The target is an HTH tetR-type domain-containing protein.

Target sequence, possibly a single domain: MTDSPRGAARTEAIMRATLELGAEIGYAKLSIEAIAARAGAGKHTVYRRWPSKGALLMDSLLHLHRSSLDYPDTGDIVADLRTQIHAAVDLLGNPPFGPLYRALIGEAQHDPALAEALNERFIAPQTEMTLARLRTARDQGLLSPSLDLDLAMAVLSGPLYFRFLITREPLTHEYVDRLLQSLFDGMGAR

Starting nanobody, numbered sequentially along its chain: EVQLVESGGGQVETGGSLRLSCQASGSLSDFLFMAWFRQRPGKEREFVATILSASGGTTYGSSVKGRFTISRDNAKSTVYLQMNSLKPEDTAVYYCYAFEFGGFSWGQGTQVTVSS

Co-folded model of the target and the binder:
């Protein structure tokens, strides 16, 4: 059975509380008990649906990301892709929620079920949306007709995650623009 | 659709102060957070400060921490950036940003120029 309208509103209130409290106190201090208190929800209700704070945070960030309306279709596929990635970087690469996304990825390294869920529910859907845009660019002759699109996706996304997780340098629109330029200049049809 | 209008930019000497304002067309409580970004000459837009709508909790970029303060006035639907001890490298266009689950908005920007 699908959630009722009241159930959906309750779920969103719990997710909002998770993001707000997480941004205030950090992932390490976050607890399901504190989230439930903030949301005005019973702690058993929260535990029943989310077995861990990592699972709850993942669903909260997924809800946050899905709420983005930044998938333009202007007829300029490169500009549209640029706009899409800029919006994601602004939201997930910066405070207040960027540190929570980084912490979730860290939690997933120690929790195989969370890692699988993160890939299936968060990473894979975003990958498919971006692959569709890259496929369109290839069909328009902006990328080599023989280009491996999975590799193109890795070239686009890998440096962003390396900077975000490893070097901890800021994610900027300029960096995204340089990556896109390198992709289309380096892998484009000659 | 929420509109954000920045004001309070201008020219100031090194060591001086300015206060920027960002007025939202709706209630600030409708957002998860608001933030300031800036774009320095020849650089891309970078994070400056953020304020959480529910708690008022704040976070700052390392280059401005201790000198800048983000605050709000919910009755006026306005977020502020108090900029103290200004340096020439703070010269930039400053942008207001607001986010809610249903989307985000950017302001048009306001110019701050810090002279030597």
């Amino acid at each position: 059975m699908t959630d009722s309208p009241r159930g959906a509103a309750r779920t969103e209130a719990i997710m909002r509380a998770t993001l707000e409290l997480g941004a205030e106190i950090g992932y390490a201090k976050l607890s399901i008990e504190a989230i439930a208190a903030r949301a005005g929800a019973g702690k058993h209700t929260v535990y029943r649906r989310w077995p861990s704070k990592g699972a709850l945070l993942m669903d909260s960030l997924l809800h946050l990301h899905r709420s983005s309306l930044d998938y333009p279709d202007t007829g300029d596929i490169v500009a549209d892709l640029r706009t899409q990635i800029h919006a994601a970087v602004d939201l997930l690469g910066n405070p207040p929620f960027g540190p929570l996304y980084r912490a979730l990825i860290g939690e997933a390294q120690h929790d195989p079920a969370l890692a699988e869920a993160l890939n299936e529910r968060f990473i894979a859907p975003q990958t498919e949306m971006t692959l569709a845009r890259l496929r369109t660019a290839r069909d328009q002759g902006l990328l080599s007709p023989s280009l491996d699109l999975d590799l193109a996706m890795a070239v686009l996304s890998g440096p962003l995650y390396f900077r975000f997780l490893i070097t901890r340098e800021p994610l900027t629109h300029e960096y995204v623009d340089r990556l896109l330029q390198s992709l289309f200049d380096g892998m484009g049809a000659r | 659709e929420v509109q954000l209008v920045e004001s309070g930019g201008g020219q100031v000497e090194t060591g001086g102060s300015l206060r920027l304002s960002c007025q939202a067309s709706g209630s600030l409580s409708d957002f998860l957070f608001m933030a300031w970004f800036r774009q320095r000459p020849g650089k891309e837009r970078e994070f400056v400060a953020t304020i959480l709508s529910a708690s008022g909790g704040t976070t700052y970029g390392s280059s401005v921490k201790g000198r800048f303060t983000i605050s709000r006035d919910n009755a006026k639907s306005t977020v502020y950036l108090q900029m103290n001890s200004l340096k020439p490298e703070d010269t930039a266009v400053y942008y207001c940003y607001a986010f809610e689950f249903g989307g985000f908005s950017w302001g048009q920007g306001t110019q701050v120029t810090v002279s030597s």

All structures here are computed, and every effect on binding is inferred from those models rather than measured.

## Serine at 50

What happens when the nanobody's CDR2 takes the substitution Thr50Ser? The result is a large predicted loss, and the starting design remains the incumbent. Thr50 rests against the target's Pro95 and Pro96, whereas the candidate has no reliable placement. Serine keeps the hydroxyl but lacks the methyl group, which may be needed to fit against the proline rings.

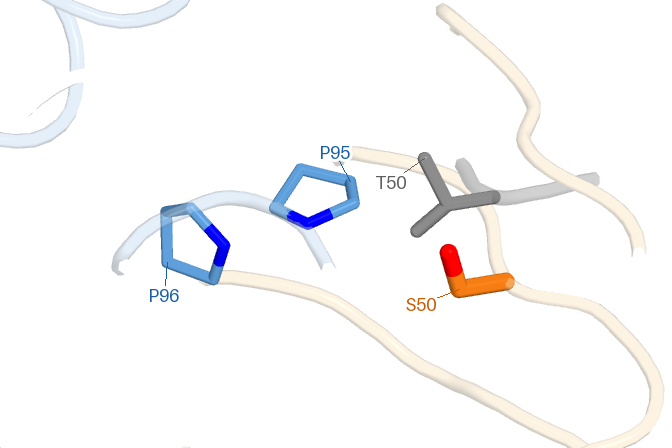
Thr50Ser beside target Pro95 and Pro96, with the old side chain gray, the new one orange and target residues blue. Each close-up shows one of several predicted models, with close polar atoms joined by dashes; the description keeps to bonds found in a majority of the models.

## Positions 55 and 104

How does Ser55Thr in CDR2 fare alongside Phe104Val in CDR3? This candidate is predicted to bind worse. Thr55 still touches target Glu24 but loses serine's hydrogen bond to it, and the smaller Val104 meets target Ser68 instead of Ala87. Either change could be responsible.

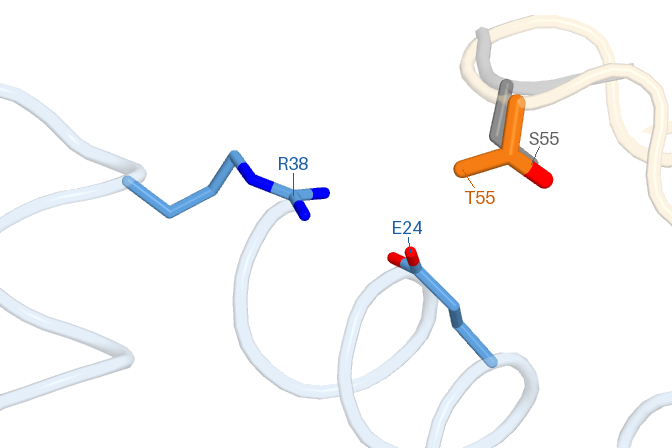
Ser55Thr with target Glu24 and Arg38.

## Isoleucine at 50

Does Thr50Ile suit the target's prolines? It is predicted to bind far worse, with no dependable pose. Isoleucine keeps threonine's branching but is larger and has no hydroxyl. Since serine also fares badly, the site seems to need threonine's particular size and polarity.

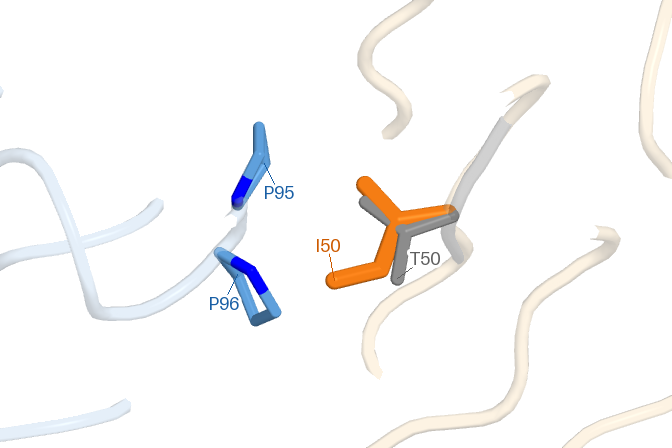
Thr50Ile, overlaid on the earlier design's pose, with target Pro95 and Pro96.

## Positions 52 and 101

What follows from Leu52Lys in CDR2 with Phe101His in CDR3? A large predicted loss follows. In the incumbent, Leu52 contacts target Ala23 and Pro96, while Phe101 nestles among target Glu12, Arg16, Leu19, His63 and Leu64. The candidate cannot be placed with confidence, perhaps because both replacements bring polarity to hydrophobic contacts.

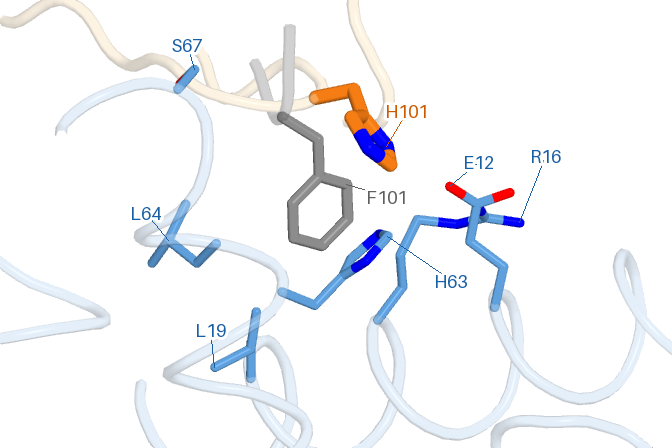
Phe101His with target Glu12, Arg16, Leu19, His63, Leu64 and Ser67.

## Positions 55 and 103

How do Ser55Gly and the CDR3 substitution Gly103Thr perform together? They are predicted to bind much worse, and the pose becomes uncertain. Glycine removes the hydroxyl that bonds to target Glu24, while threonine adds a branched side chain where Gly103 only grazes target Ser67. Their effects cannot be separated.

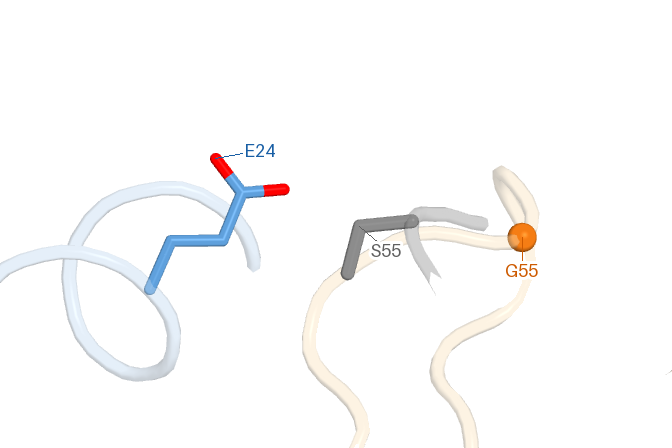
Ser55Gly with target Glu24.

## Lysine at 32

What does Leu32Lys do in CDR1? It produces a large predicted loss and no trustworthy pose. Leu32 lies against target Arg16, Glu20 and Phe97. Although lysine could in principle pair with the glutamate, its charge probably sits poorly beside the arginine and the aromatic ring.

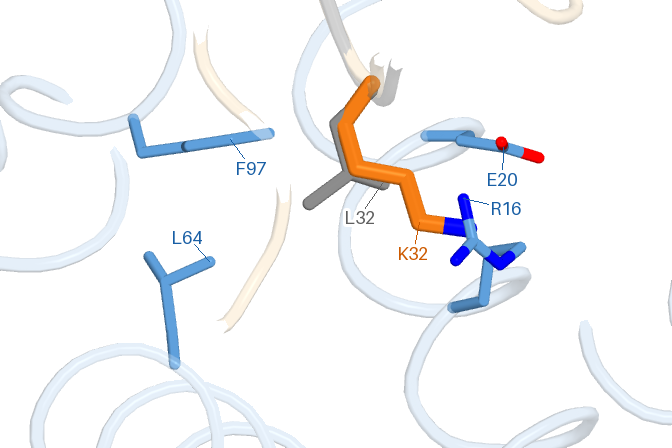
Leu32Lys, overlaid on the earlier design's pose, with target Arg16, Glu20, Leu64 and Phe97.

## Positions 54 and 103

What comes of Ala54Gly in CDR2 with Gly103Ser? The pair gives a predicted gain and becomes the incumbent. Before and after, position 54 only brushes target Glu20, and position 103 target Ser67. Nearby, the backbone hydrogen bond to Ser67 passes from the nanobody's Phe101 to Gly102, and some CDR2 packing against target Ala23 and Glu24 disappears. These contacts do not clearly explain the gain.

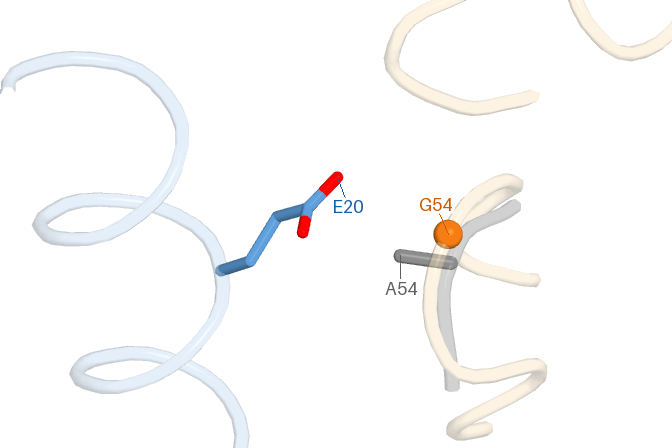
Ala54Gly with target Glu20.

## Positions 33 and 54

Where does Phe33Asn in CDR1 lead when joined by Gly54Leu? It leads to a large predicted loss, without a settled pose. Phe33 covers a hydrophobic patch formed by target Leu91, Pro96 and Phe97, which small, polar asparagine is unlikely to fill. Leucine may also crowd the loop near target Glu20.

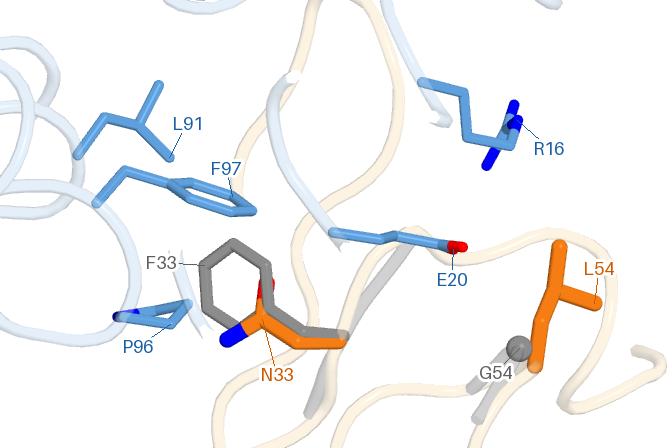
Phe33Asn and Gly54Leu, overlaid on the earlier design's pose, with target Arg16, Glu20, Leu91, Pro96 and Phe97.

## Positions 32 and 99

What if Leu32Ser accompanies Phe99Gly in CDR3? Predicted binding is far worse, and no convincing placement emerges. Leu32 contacts target Arg16, Glu20 and Phe97, and Phe99 contacts target Leu64, Ser67 and Leu91. Shrinking both probably leaves the middle of the interface underfilled.

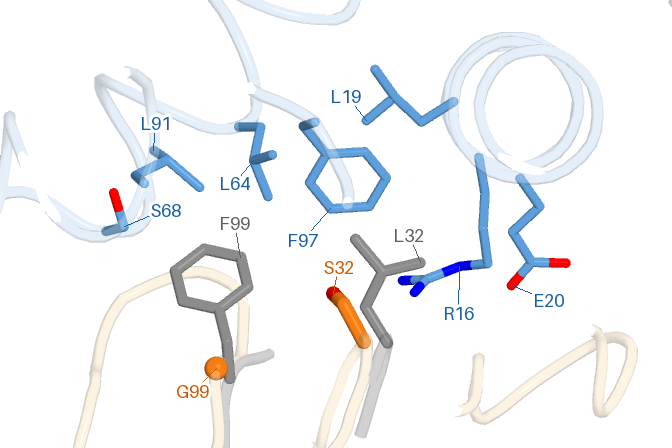
Leu32Ser and Phe99Gly with target Arg16, Leu19, Glu20, Leu64, Ser68, Leu91 and Phe97.

## Tyrosine at 55, asparagine at 104

How does the combination of Ser55Tyr and Phe104Asn compare? It shows a large predicted loss, with its position on the target unresolved. Tyrosine holds its hydroxyl much farther out than serine, plausibly beyond the spot needed to bond with target Glu24. Asparagine meanwhile removes the ring that lies against target Ser68 and Ala87.

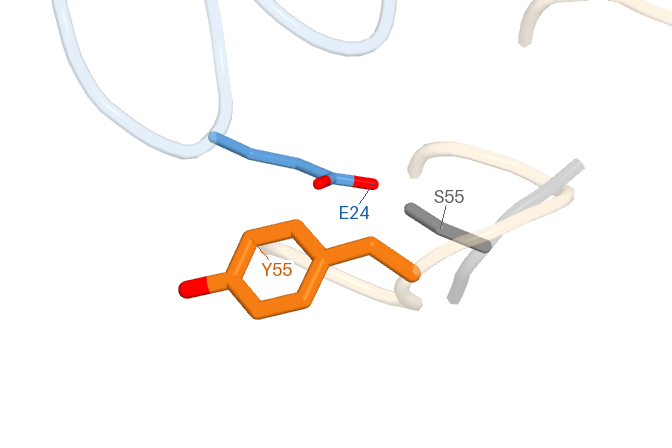
Ser55Tyr with target Glu24.

## Positions 50 and 99

What is the effect of Thr50Trp with Phe99Asn? The candidate is predicted to bind far worse and has no reliable pose. Tryptophan is very bulky for threonine's place beside target Pro96, and asparagine may be too short to replace phenylalanine against target Leu64 and Leu91. The earlier results at 50 make tryptophan a suspect, but it is not tested alone.

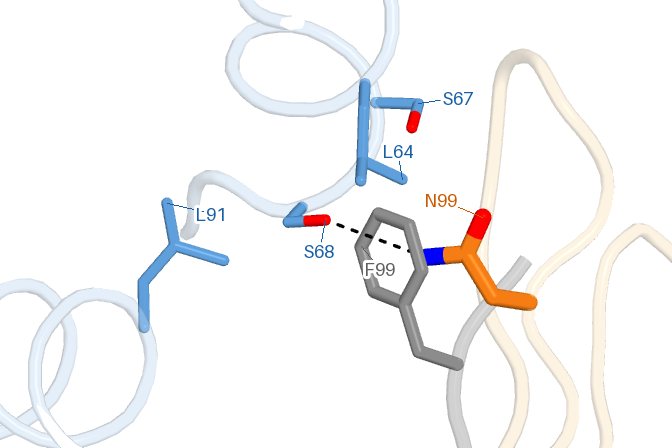
Phe99Asn with target Leu64, Ser67, Ser68 and Leu91.

## Tyrosine at 57

Does Gly57Tyr change how CDR2 performs? Yes, it brings a predicted gain and is carried into the new incumbent. Gly57 has no consistent contact with the target, whereas tyrosine leans on target Glu24 and hydrogen-bonds to its backbone. This added reach apparently outweighs a lost contact between the nanobody's Leu52 and target Phe97.

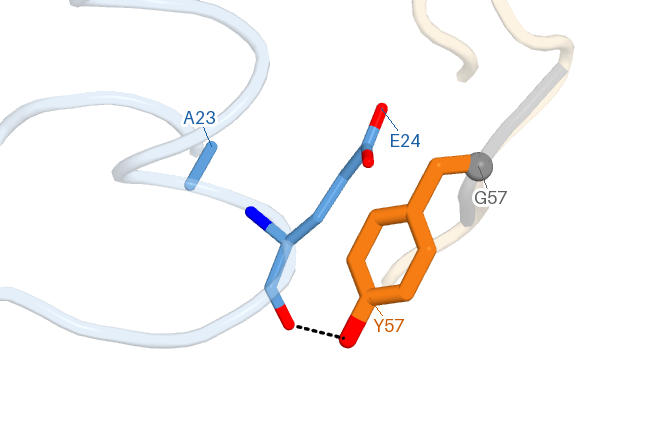
Gly57Tyr with target Ala23 and Glu24.

## Isoleucine at 32, glutamine at 99

How do Leu32Ile and Phe99Gln fare as a pair? They are predicted to bind better, and both join the incumbent. Ile32 keeps target Arg16 and Phe97 as neighbors and trades Glu20 for Leu64. Gln99 still packs against target Leu64 and Leu91, and its amide adds a hydrogen bond to the Leu64 backbone.

Elsewhere, the backbones of the nanobody's Phe31 and Gly54 gain hydrogen bonds to target Arg16 and Glu20, respectively. Tyr57 loses its hydrogen bond, and Glu100 its salt bridge to Arg16. With so much shifting, neither substitution can take sole credit.

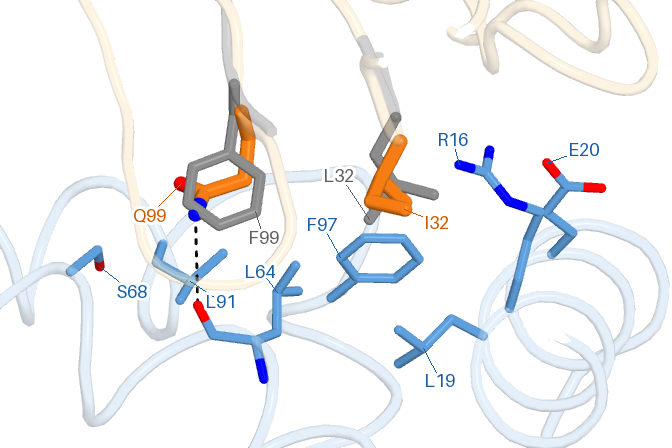
Leu32Ile and Phe99Gln with target Arg16, Leu19, Glu20, Leu64, Ser68, Leu91 and Phe97.

## Positions 57 and 99

What results from Tyr57His with Gln99Leu? The outcome is a predicted loss. His57 still touches target Glu24, and Leu99 still meets target Leu64 and Leu91, but leucine cannot make glutamine's hydrogen bond. The nanobody's Gly102 also loses its backbone bond to Leu64. This suggests that polar anchoring matters here, though histidine may share the blame.

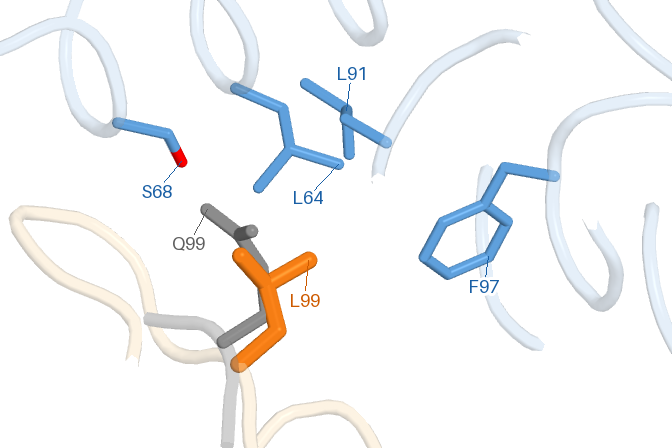
Gln99Leu with target Leu64, Ser68, Leu91 and Phe97.

## Tyrosine at 104

Does Phe104Tyr make a difference? Predicted binding is essentially unchanged, so the incumbent stays. Either ring lies against target Ala87, and the added hydroxyl finds no evident partner.

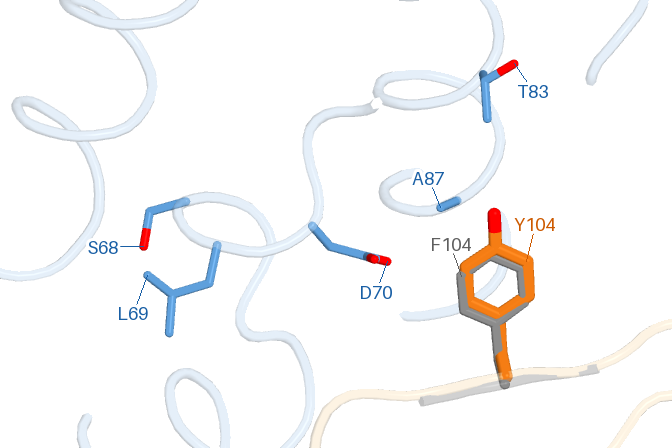
Phe104Tyr with target Ser68, Leu69, Asp70, Thr83 and Ala87.

## Positions 54 and 101

What happens with Gly54Asn and Phe101His? This candidate is predicted to bind worse. Asn54 hydrogen-bonds to target Arg16 and Glu20, and His101 to target Glu12 and His63. However, histidine gives up phenylalanine's packing against target Met15, Arg16, Leu19 and Leu64, while the nanobody's Gln99 and Gly102 lose their bonds to Leu64. The new hydrogen bonds seem not to repay those losses.

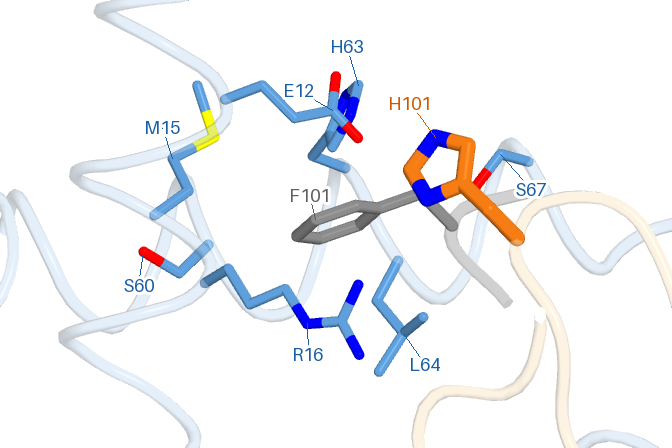
Phe101His with target Glu12, Met15, Arg16, Ser60, His63, Leu64 and Ser67.

## Positions 31 and 100

How do Phe31Trp in CDR1 and Glu100Trp in CDR3 compare with the incumbent? There is no appreciable predicted gain or loss, and neither is kept. Position 31 bonds to target Arg16 through its backbone with either side chain, and position 100 only skims target Leu64 in both forms. The larger rings appear to find little to touch.

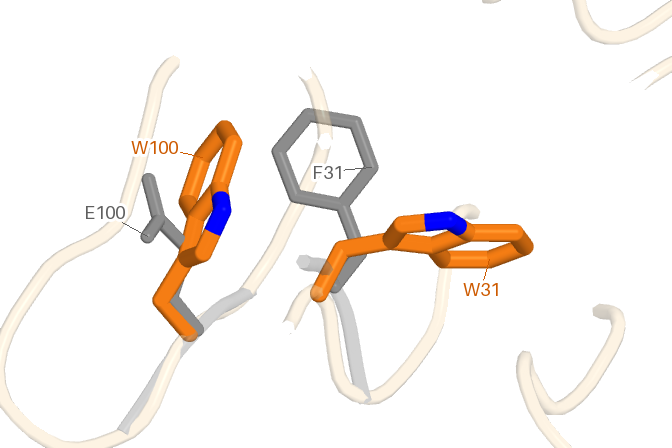
Phe31Trp and Glu100Trp, with no target residue near enough to be drawn.

## The resulting design

The best design carries Leu32Ile, Ala54Gly, Gly57Tyr, Phe99Gln and Gly103Ser. It has a confidently modelled interface and is predicted to bind far better than the starting nanobody.

Its sequence: EVQLVESGGGQVETGGSLRLSCQASGSLSDFIFMAWFRQRPGKEREFVATILSGSGYTTYGSSVKGRFTISRDNAKSTVYLQMNSLKPEDTAVYYCYAQEFGSFSWGQGTQVTVSS

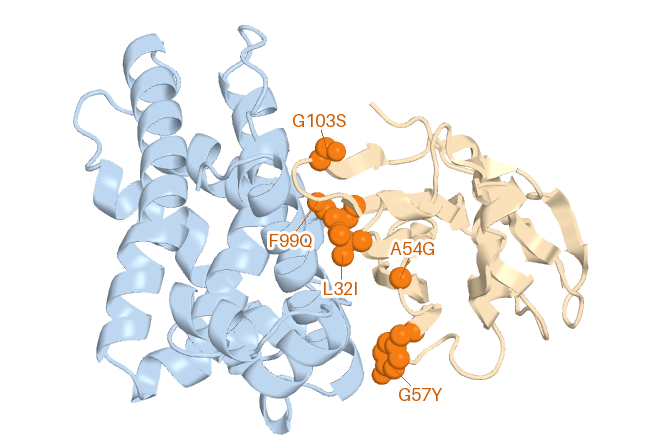
The final complex, with the target pale blue, the nanobody pale orange and side chains that differ from the start as orange spheres.

## What this target wants

The predictions favor a hydrophobic center, with the nanobody's Ile32 and Phe33 against target Phe97, and Phe101 among target Met15, Leu19 and Leu64. They favor threonine at 50, against target Pro95 and Pro96, over both smaller and larger replacements. At 99, glutamine appears useful because it combines packing with a hydrogen bond to the target's Leu64 backbone.

Along target Glu20 and Glu24, the favored CDR2 has leucine at 52, glycine at 54, serine at 55 and tyrosine at 57. Position 104 accepts phenylalanine or tyrosine, while 31 and 100 seem tolerant. Framework residues also meet the target, including Glu44, which forms salt bridges with target Arg163 and Arg178, but these go untested.

The predictions argue most directly against changing Thr50 or placing lysine at 32. From paired substitutions, they also caution against shrinking the central side chains, replacing Ser55, or trading Phe101's packing for polar contacts.